Target, a UBC core domain-containing protein: MRHWTGTIIGPPNTVHDGRIYTLKIYCDENYPNKPPQVRFETRVAMNGVSDTGVVDLQRFPLLASWNREDTMEKVLVVLRREMASPANRKLPQPQEGTIY

Starting nanobody, numbered sequentially along the chain: QVQLVESGGGPVEAGGSLRLSCAASGRDINKYALAWFRQAPGKEREFLSVLIWSSGRSSIADSVKGRFTMSRDPAKITVYLQMNGLKPEDTAVYYCAATSNLYFIMLDDLGSFDDWGQGTQVTVSS

This is the structural model for those sequences.
């Protein structure tokens, strides 16, 4: 299993604005035919992320329809975009920079 | 494009401290994130920390949290890596890198960073 580290910078005009989020992305032998496993290390409150930081990719339409041409970067792009969605943009957040 | 020059490396005894510097020059530094990496012999390059220049916000990798901190000096256009409690396992070439992607960064993908310094050697003796 290969391990990758990604960072999302929280989008402007949200409660996430300017915050640095570190994520681990785990790719086994089925990647990229199947999506990677993704977990936030930096605490975040958003729909589709569990109370232990695990990302449920099925909760994100563009990631739920995964295809072999999709990339780990697309995961980060989609997650960052979702931070700005109406459901998440004002959602109360844990203290900045804390980790799971 | 920014030019990056690391300094401050050298030999140090285990348990000691070093502060690495990375002087940046070039246009529009406020549009960049700066990062520290290291590469030990025979190992892949390892992410250590990232700092968003415009805000000064930073994040440090779990493997060195509590021992290493990243900071900047806006007057000198320089970022620092303060390394305390050094261990022989910290022996590596330390690199400074920059990216203008202030949205997301794949930290383990070297292509995520546009500019790299030449590196500075840190050697921790027991």
């Amino acid at each position: 299993m290969r391990h990758w580290t990604g960072t999302i910078i929280g989008p402007p005009n949200t409660v996430h604005d300017g915050r640095i989020y570190t994520l681990k992305i785990y790719c086994d032998e089925n990647y990229p035919n199947k999506p990677p496993q993704v977990r936030f290390e930096t605490r975040v409150a958003m729909n589709g992320v569990s109370d232990t930081g695990v990302v449920d990719l099925q909760r994100f339409p563009l990631l739920a329809s995964w295809n072999r041409e999709d990339t780990m970067e697309k995961v980060l792009v989609v997650l960052r975009r979702e931070m700005a969605s109406p459901a998440n943009r004002k959602l109360p957040q844990p203290q900045e920079g804390t980790i799971y | 494009q920014v030019q990056l020059v690391e300094s401050g490396g050298g030999p140090v005894e285990a348990g000691g401290s070093l502060r690495l510097s990375c002087a940046a020059s070039g246009r529009d530094i406020n549009k960049y994130a700066l990062a520290w990496f290291r590469q030990a012999p025979g190992k892949e390059r390892e992410f250590l920390s990232v700092l968003i220049w415009s805000s000064g916000r930073s994040s440090i990798a779990d493997s060195v949290k509590g021992r290493f901190t990243m900071s900047r000096d806006p007057a000198k256009i320089t970022v620092y890596l303060q390394m305390n409690g050094l261990k022989p396992e910290d022996t590596a070439v330390y690199y400074c890198a920059a990216t203008s992607n202030l949205y997301f960064i794949m930290l383990d993908d070297l292509g995520s960073f546009d500019d790299w310094g030449q590196g500075t050697q840190v050697t921790v003796s027991s």

All structures and binding outcomes described here were computed, and none was measured experimentally.

## Design 1: positions 57 and 104

Swapping the binder's arginine 57 to methionine in CDR2 and phenylalanine 104 to alanine in CDR3 gave a design that scored far below the start, which remained the current lead. Met57 lacked the arginine's salt bridge to target Glu96 and its hydrogen bonds to the target backbone at Asp17 and Gly18. Ala104 still touched Leu76 and Val77 on the target helix but no longer reached Glu73. Either loss could have contributed.

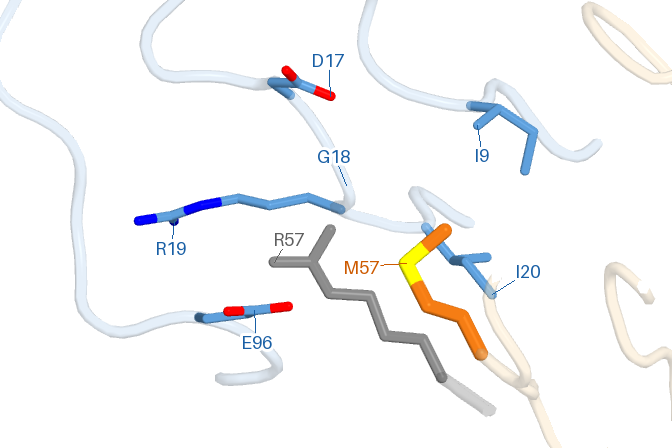
Arginine 57 to methionine near target Asp17, Gly18 and Glu96, with the old side chain gray, the new one orange and target residues blue. Throughout, dashed lines are the polar contacts of just the one model drawn; the discussion ignores those that don't recur across predictions.

## Design 2: position 59

The modelled interface improved when serine 59 in CDR2 was swapped to isoleucine, and this design became the current lead. Both side chains lay against target Ile20, but the larger, nonpolar isoleucine probably suited that hydrophobic strand residue better. Elsewhere, the backbone of binder Ile105 gained a hydrogen bond to target Thr7.

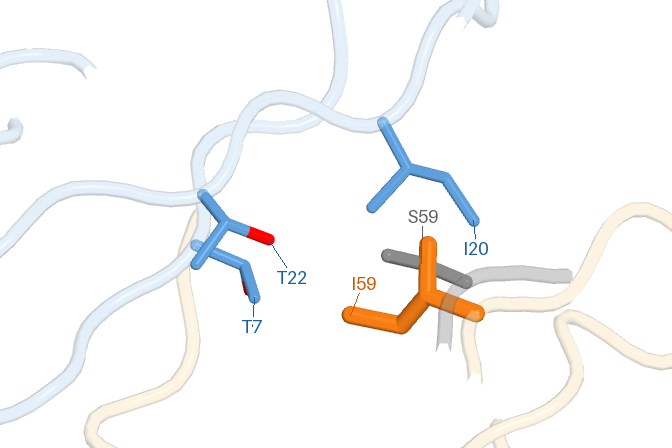
Serine 59 to isoleucine, with target Thr7, Ile20 and Thr22.

## Design 3: positions 102 and 108

Leucine 102 to tyrosine and aspartate 108 to leucine, both in CDR3, together scored far below the current lead and were dropped. Position 102 only grazed the target in either form. Asp108 had rested against target Trp4 and Thr5 and hydrogen-bonded to the Thr5 backbone, whereas leucine, whose side chain cannot form such a bond, made no lasting contact. Binder Tyr103 also lost its backbone pairing with target Ile9, suggesting a wider disturbance of the loop.

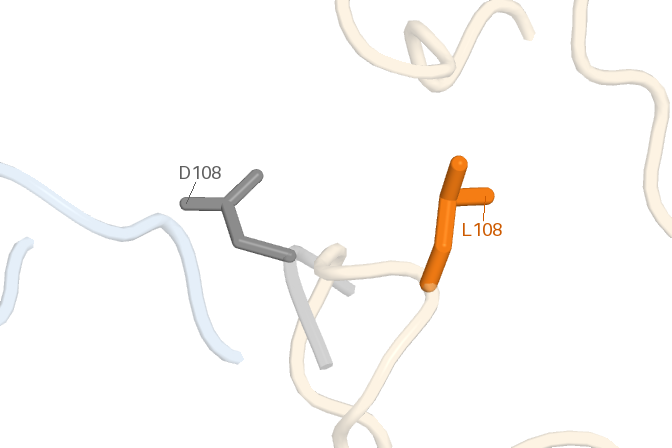
Aspartate 108 to leucine, with the old binder laid onto the new pose.

## Design 4: positions 103 and 105

With tyrosine 103 swapped to glutamate and isoleucine 105 to phenylalanine, the design scored above the current lead and replaced it. Both CDR3 positions kept their backbone pairing with the target strand. Glu103 added a salt bridge to target Arg80, which tyrosine had only leaned against, and the Phe105 ring settled onto target Thr7 and Ile9. Charge pairing and broader packing were both plausible sources of the gain.

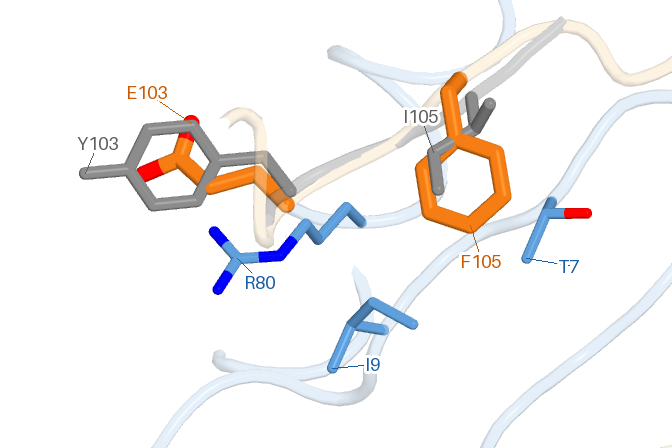
Tyrosine 103 to glutamate and isoleucine 105 to phenylalanine, with target Thr7, Ile9 and Arg80.

## Design 5: positions 107 and 109

After the CDR3 swaps of leucine 107 to glutamine and aspartate 109 to leucine, the modelled interface deteriorated sharply, and neither was kept. Gln107 hydrogen-bonded to target Thr5 but lost leucine's backbone-to-backbone pairing with it. The pose shifted, and binder Glu103 lost its bonds to target Ile9 and Arg80. Removing the binder's Asp109 from beside the like-charged target Glu73 evidently did not compensate.

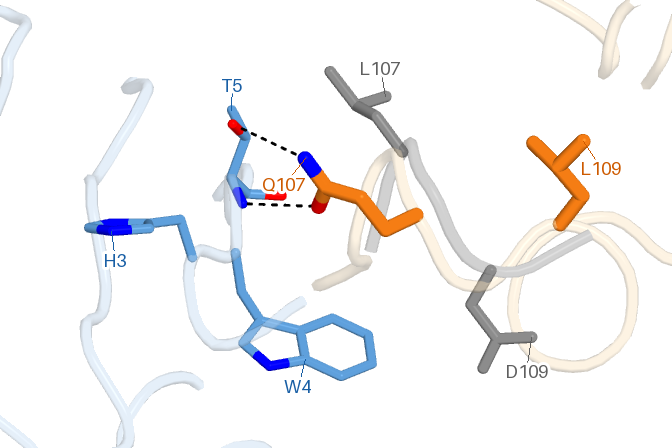
Leucine 107 to glutamine and aspartate 109 to leucine, with target His3, Trp4 and Thr5 and the old binder laid onto the new pose.

## Design 6: positions 103 and 106

A design combining glutamate 103 to tyrosine with methionine 106 to phenylalanine scored below the current lead and was set aside. Tyr103 gave up the salt bridge to target Arg80. At CDR3 position 106, between the target's strands and helix, phenylalanine kept contact with Gly6, Met72 and Glu73 and exchanged Trp4 and Ile25 for Leu76. This comparison alone could not apportion the decline.

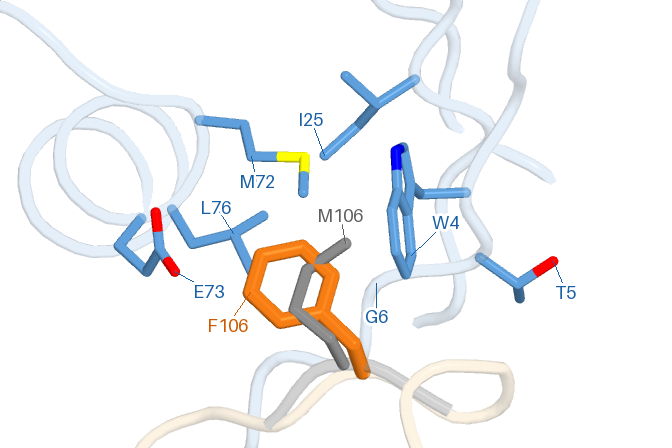
Methionine 106 to phenylalanine, with target Trp4, Gly6, Ile25, Met72, Glu73 and Leu76.

## Design 7: positions 106 and 110

Pairing methionine 106 to phenylalanine with leucine 110 to glycine improved the modelled interface, and both CDR3 swaps entered the current lead. Phe106 packed as in design 6, and binder Asp109 again no longer sat near target Glu73. Neither residue at 110 touched the target steadily, so contacts could not explain any contribution from glycine. The contrast with design 6 suggested that losing Glu103 had been costly there, although Gly110 also differed.

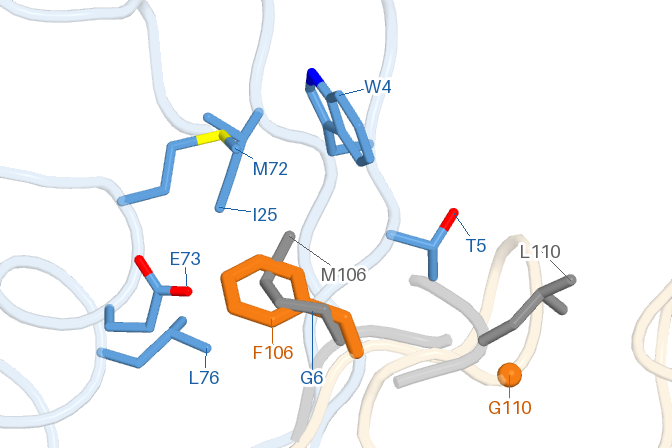
Methionine 106 to phenylalanine and leucine 110 to glycine, with target Gly6, Met72, Glu73 and Leu76.

## Design 8: position 105

Reverting phenylalanine 105 to isoleucine scored below the current lead, so phenylalanine stayed. Ile105 retained the backbone pairing with target Thr7 and contact with Ile9, but no longer packed against Thr7, and binder Phe106 lost touch with target Gly6. Added hydrogen bonds did not make up the difference, which suggested that the ring's coverage of the strand mattered more.

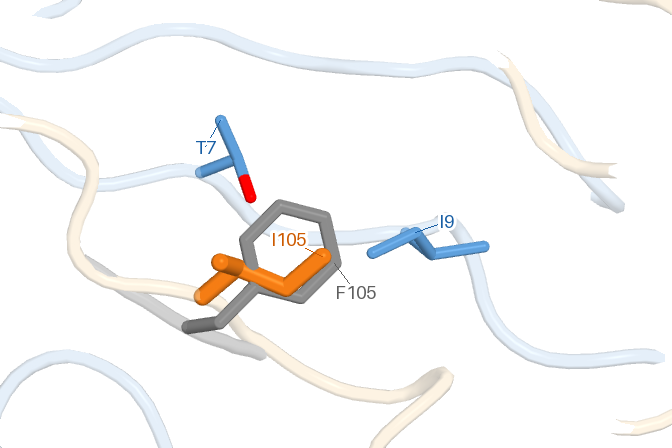
Phenylalanine 105 to isoleucine, with target Thr7 and Ile9.

## Design 9: position 57

The modelled interface deteriorated on swapping arginine 57 to serine, and the current lead stood. Serine touched only target Ile20, forfeiting the salt bridge to Glu96 and the hydrogen bonds to the Asp17 and Gly18 backbone. This single swap supported a role for arginine's reach and positive charge at an acidic part of the target.

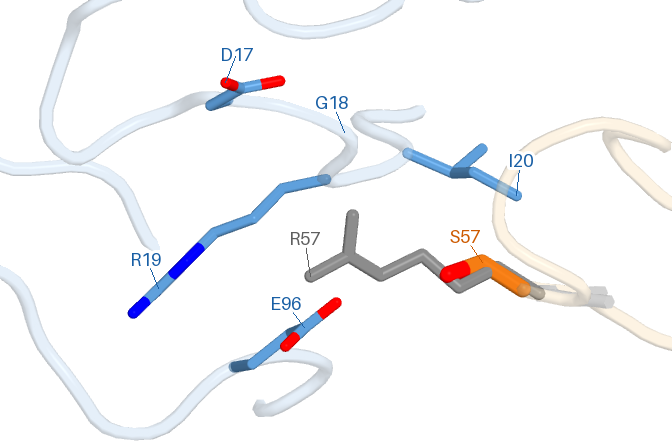
Arginine 57 to serine, with target Asp17, Gly18, Ile20 and Glu96.

## Design 10: position 103

Glutamate 103 to tryptophan scored below the current lead and was not retained. Tryptophan preserved the backbone bond to target Ile9 and still lay against Arg80, but a neutral ring cannot form a salt bridge. With no other contact changed, the missing charge pair was the likeliest cause.

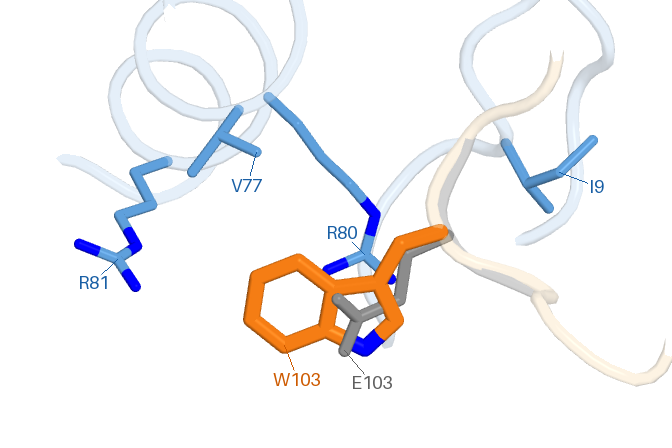
Glutamate 103 to tryptophan, with target Ile9, Val77, Arg80 and Arg81.

## Design 11: positions 106 and 108

Swapping phenylalanine 106 to leucine and aspartate 108 to serine put the design far below the current lead, which was kept. Leu106 reached target Glu73 and Leu76 but not Gly6 or Met72. Ser108 held the hydrogen bond to the target Thr5 backbone yet stopped packing against that residue, and binder framework Asp62 came near the like-charged target Glu41. Both smaller side chains probably fitted less snugly, though their effects were not separated.

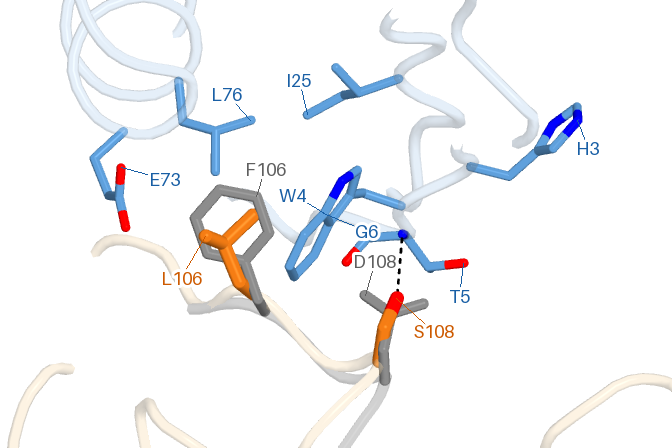
Phenylalanine 106 to leucine and aspartate 108 to serine, with target Trp4, Thr5, Gly6, Glu73 and Leu76.

## Design 12: positions 52 and 57

With isoleucine 52 swapped to aspartate and arginine 57 to lysine in CDR2, the modelled interface deteriorated, and both swaps were discarded. Asp52 lost contact with target Ile20 and placed a charge against the nonpolar Ile9. Lys57 kept the salt bridge to target Glu96 and the bond to Asp17, but not the bond to Gly18. Binder Glu103 also lost its bonds to target Ile9 and Arg80, so the cost may have extended into CDR3.

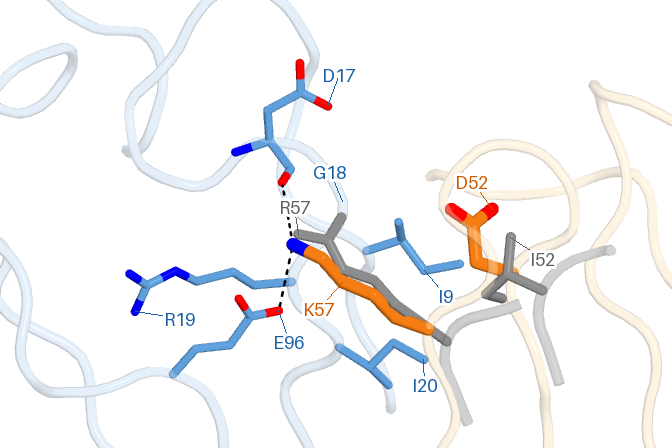
Isoleucine 52 to aspartate and arginine 57 to lysine, with target Ile9, Asp17, Gly18, Ile20 and Glu96.

## Design 13: position 106

The design carrying phenylalanine 106 to tyrosine scored below the current lead and went no further. Tyrosine still contacted target Gly6, Met72 and Leu76, but a hydrogen bond to the Glu73 backbone replaced packing against that residue. The new bond may not have repaid the cost of fitting a hydroxyl into a largely nonpolar site.

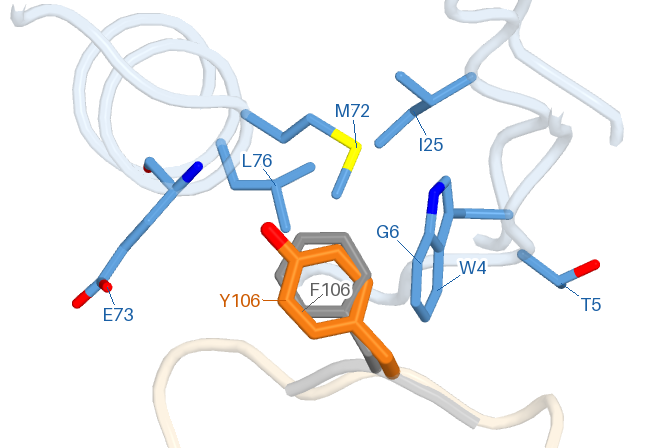
Phenylalanine 106 to tyrosine, with target Gly6, Met72, Glu73 and Leu76.

## Design 14: positions 103 and 107

Glutamate 103 to phenylalanine, together with leucine 107 to phenylalanine, made the modelled interface deteriorate markedly, leaving the current lead unchanged. Backbone pairing survived at both positions. Phe103, however, lacked the salt bridge to target Arg80, and Phe107 rested on target Thr7 instead of Thr5. The drop exceeded that for tryptophan at 103 alone, hinting that the ring at 107 added a penalty.

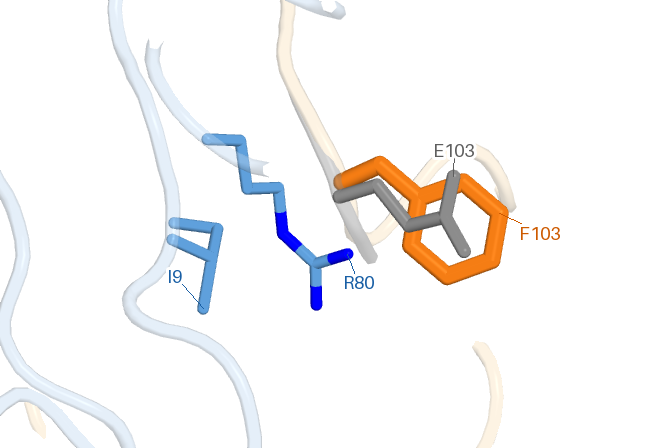
Glutamate 103 to phenylalanine, with target Ile9 and Arg80.

## Design 15: position 104

Phenylalanine 104 to glutamine scored about level with the current lead and did not displace it. Glutamine maintained contact with target Leu76 and Val77 while trading Glu73 for Ile8. An aromatic ring therefore appeared dispensable here, perhaps because glutamine was long enough to cover a similar part of the helix.

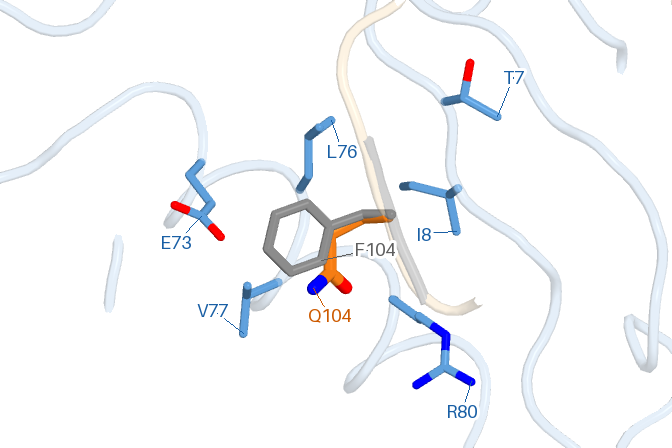
Phenylalanine 104 to glutamine, with target Ile8, Glu73, Leu76 and Val77.

## Design 16: positions 106 and 111

When phenylalanine 106 was swapped to leucine and glycine 111 to aspartate in CDR3, the design scored below the current lead and was dropped. Leucine again fell short of target Gly6 and Met72, consistent with an underfilled site. Asp111 made no stable contact, while binder Asp62 and Asp109 came close to target Glu41 and Glu73, respectively, possibly adding repulsion.

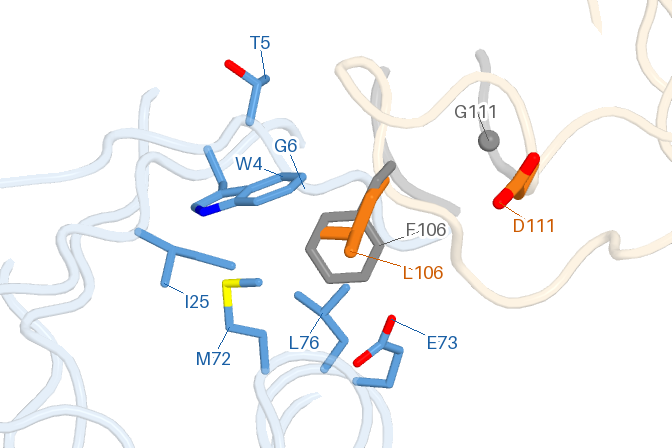
Phenylalanine 106 to leucine and glycine 111 to aspartate, with target Gly6, Met72, Glu73 and Leu76.

## Design 17: positions 104 and 105

Following the swaps of phenylalanine 104 to isoleucine and phenylalanine 105 to leucine, the modelled interface deteriorated, and neither was carried forward. Ile104 exchanged target Val77 for Ile8. Leu105 kept its backbone bond but lost the packing against target Thr7 and Ile9, and binder Leu107 stopped packing against target Thr5. Reduced coverage of the strand echoed design 8, although Ile104 may have shared responsibility.

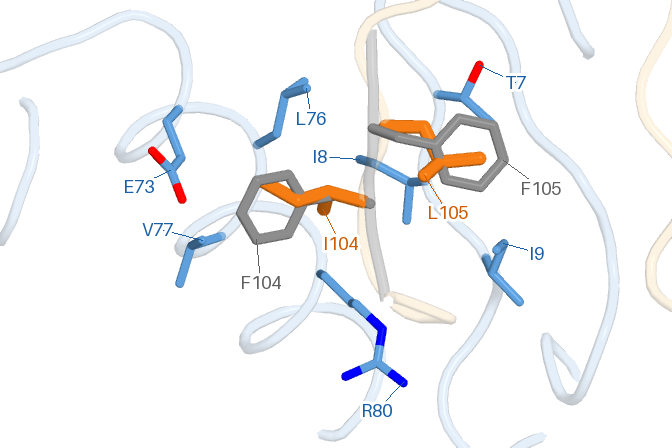
Phenylalanine 104 to isoleucine and phenylalanine 105 to leucine, with target Thr7, Ile8, Ile9, Leu76 and Val77.

## Design 18: position 57

Arginine 57 to tyrosine scored far below the current lead and was not adopted. The ring lay against target Gly18, Ile20 and Glu96 but reproduced neither the salt bridge nor the hydrogen bonds to the target backbone. As with methionine and serine, packing alone appeared a poor substitute for these polar interactions.

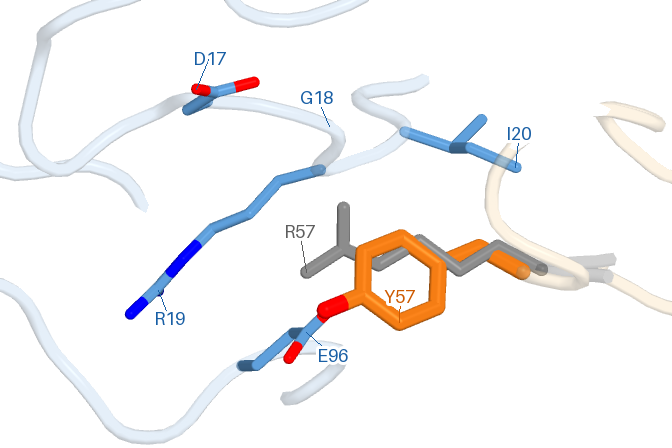
Arginine 57 to tyrosine, with target Asp17, Gly18, Ile20 and Glu96.

## Final design and target preferences

Design 7 was the best overall, scoring far above the start with a confidently predicted interface. It carried serine 59 to isoleucine, tyrosine 103 to glutamate, isoleucine 105 to phenylalanine, methionine 106 to phenylalanine and leucine 110 to glycine.

Final sequence: QVQLVESGGGPVEAGGSLRLSCAASGRDINKYALAWFRQAPGKEREFLSVLIWSSGRSIIADSVKGRFTMSRDPAKITVYLQMNGLKPEDTAVYYCAATSNLEFFFLDDGGSFDDWGQGTQVTVSS

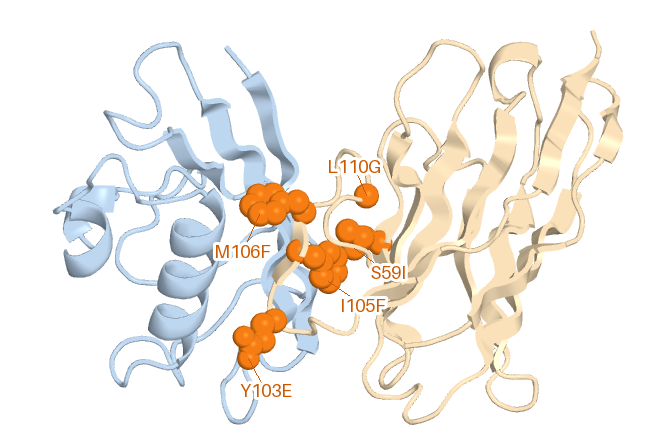
The final complex, with the target pale blue, the binder pale orange and side chains that differ from the start as orange spheres.

The predictions favored a CDR3 whose backbone at 103, 105 and 107 paired with target Ile9, Thr7 and Thr5. Along that loop, they preferred glutamate at 103 opposite target Arg80, phenylalanine at 105 across the strand, and a nonpolar ring at 106 between strand and helix, while position 104 accepted phenylalanine or glutamine. Binder Leu107 and Asp108 appeared worth preserving, although they, like Gly110, were changed only in paired swaps. In CDR2, the predictions favored arginine at 57 for target Asp17, Gly18 and Glu96, with hydrophobic side chains against target Ile20 at 59 and, less certainly, 52.

The changes to avoid, by these predictions, were removing the charge at 57 or 103, shrinking the rings at 105 or 106 to aliphatic side chains such as leucine, adding a hydroxyl at 106, and disrupting the backbone pairing with the target strand.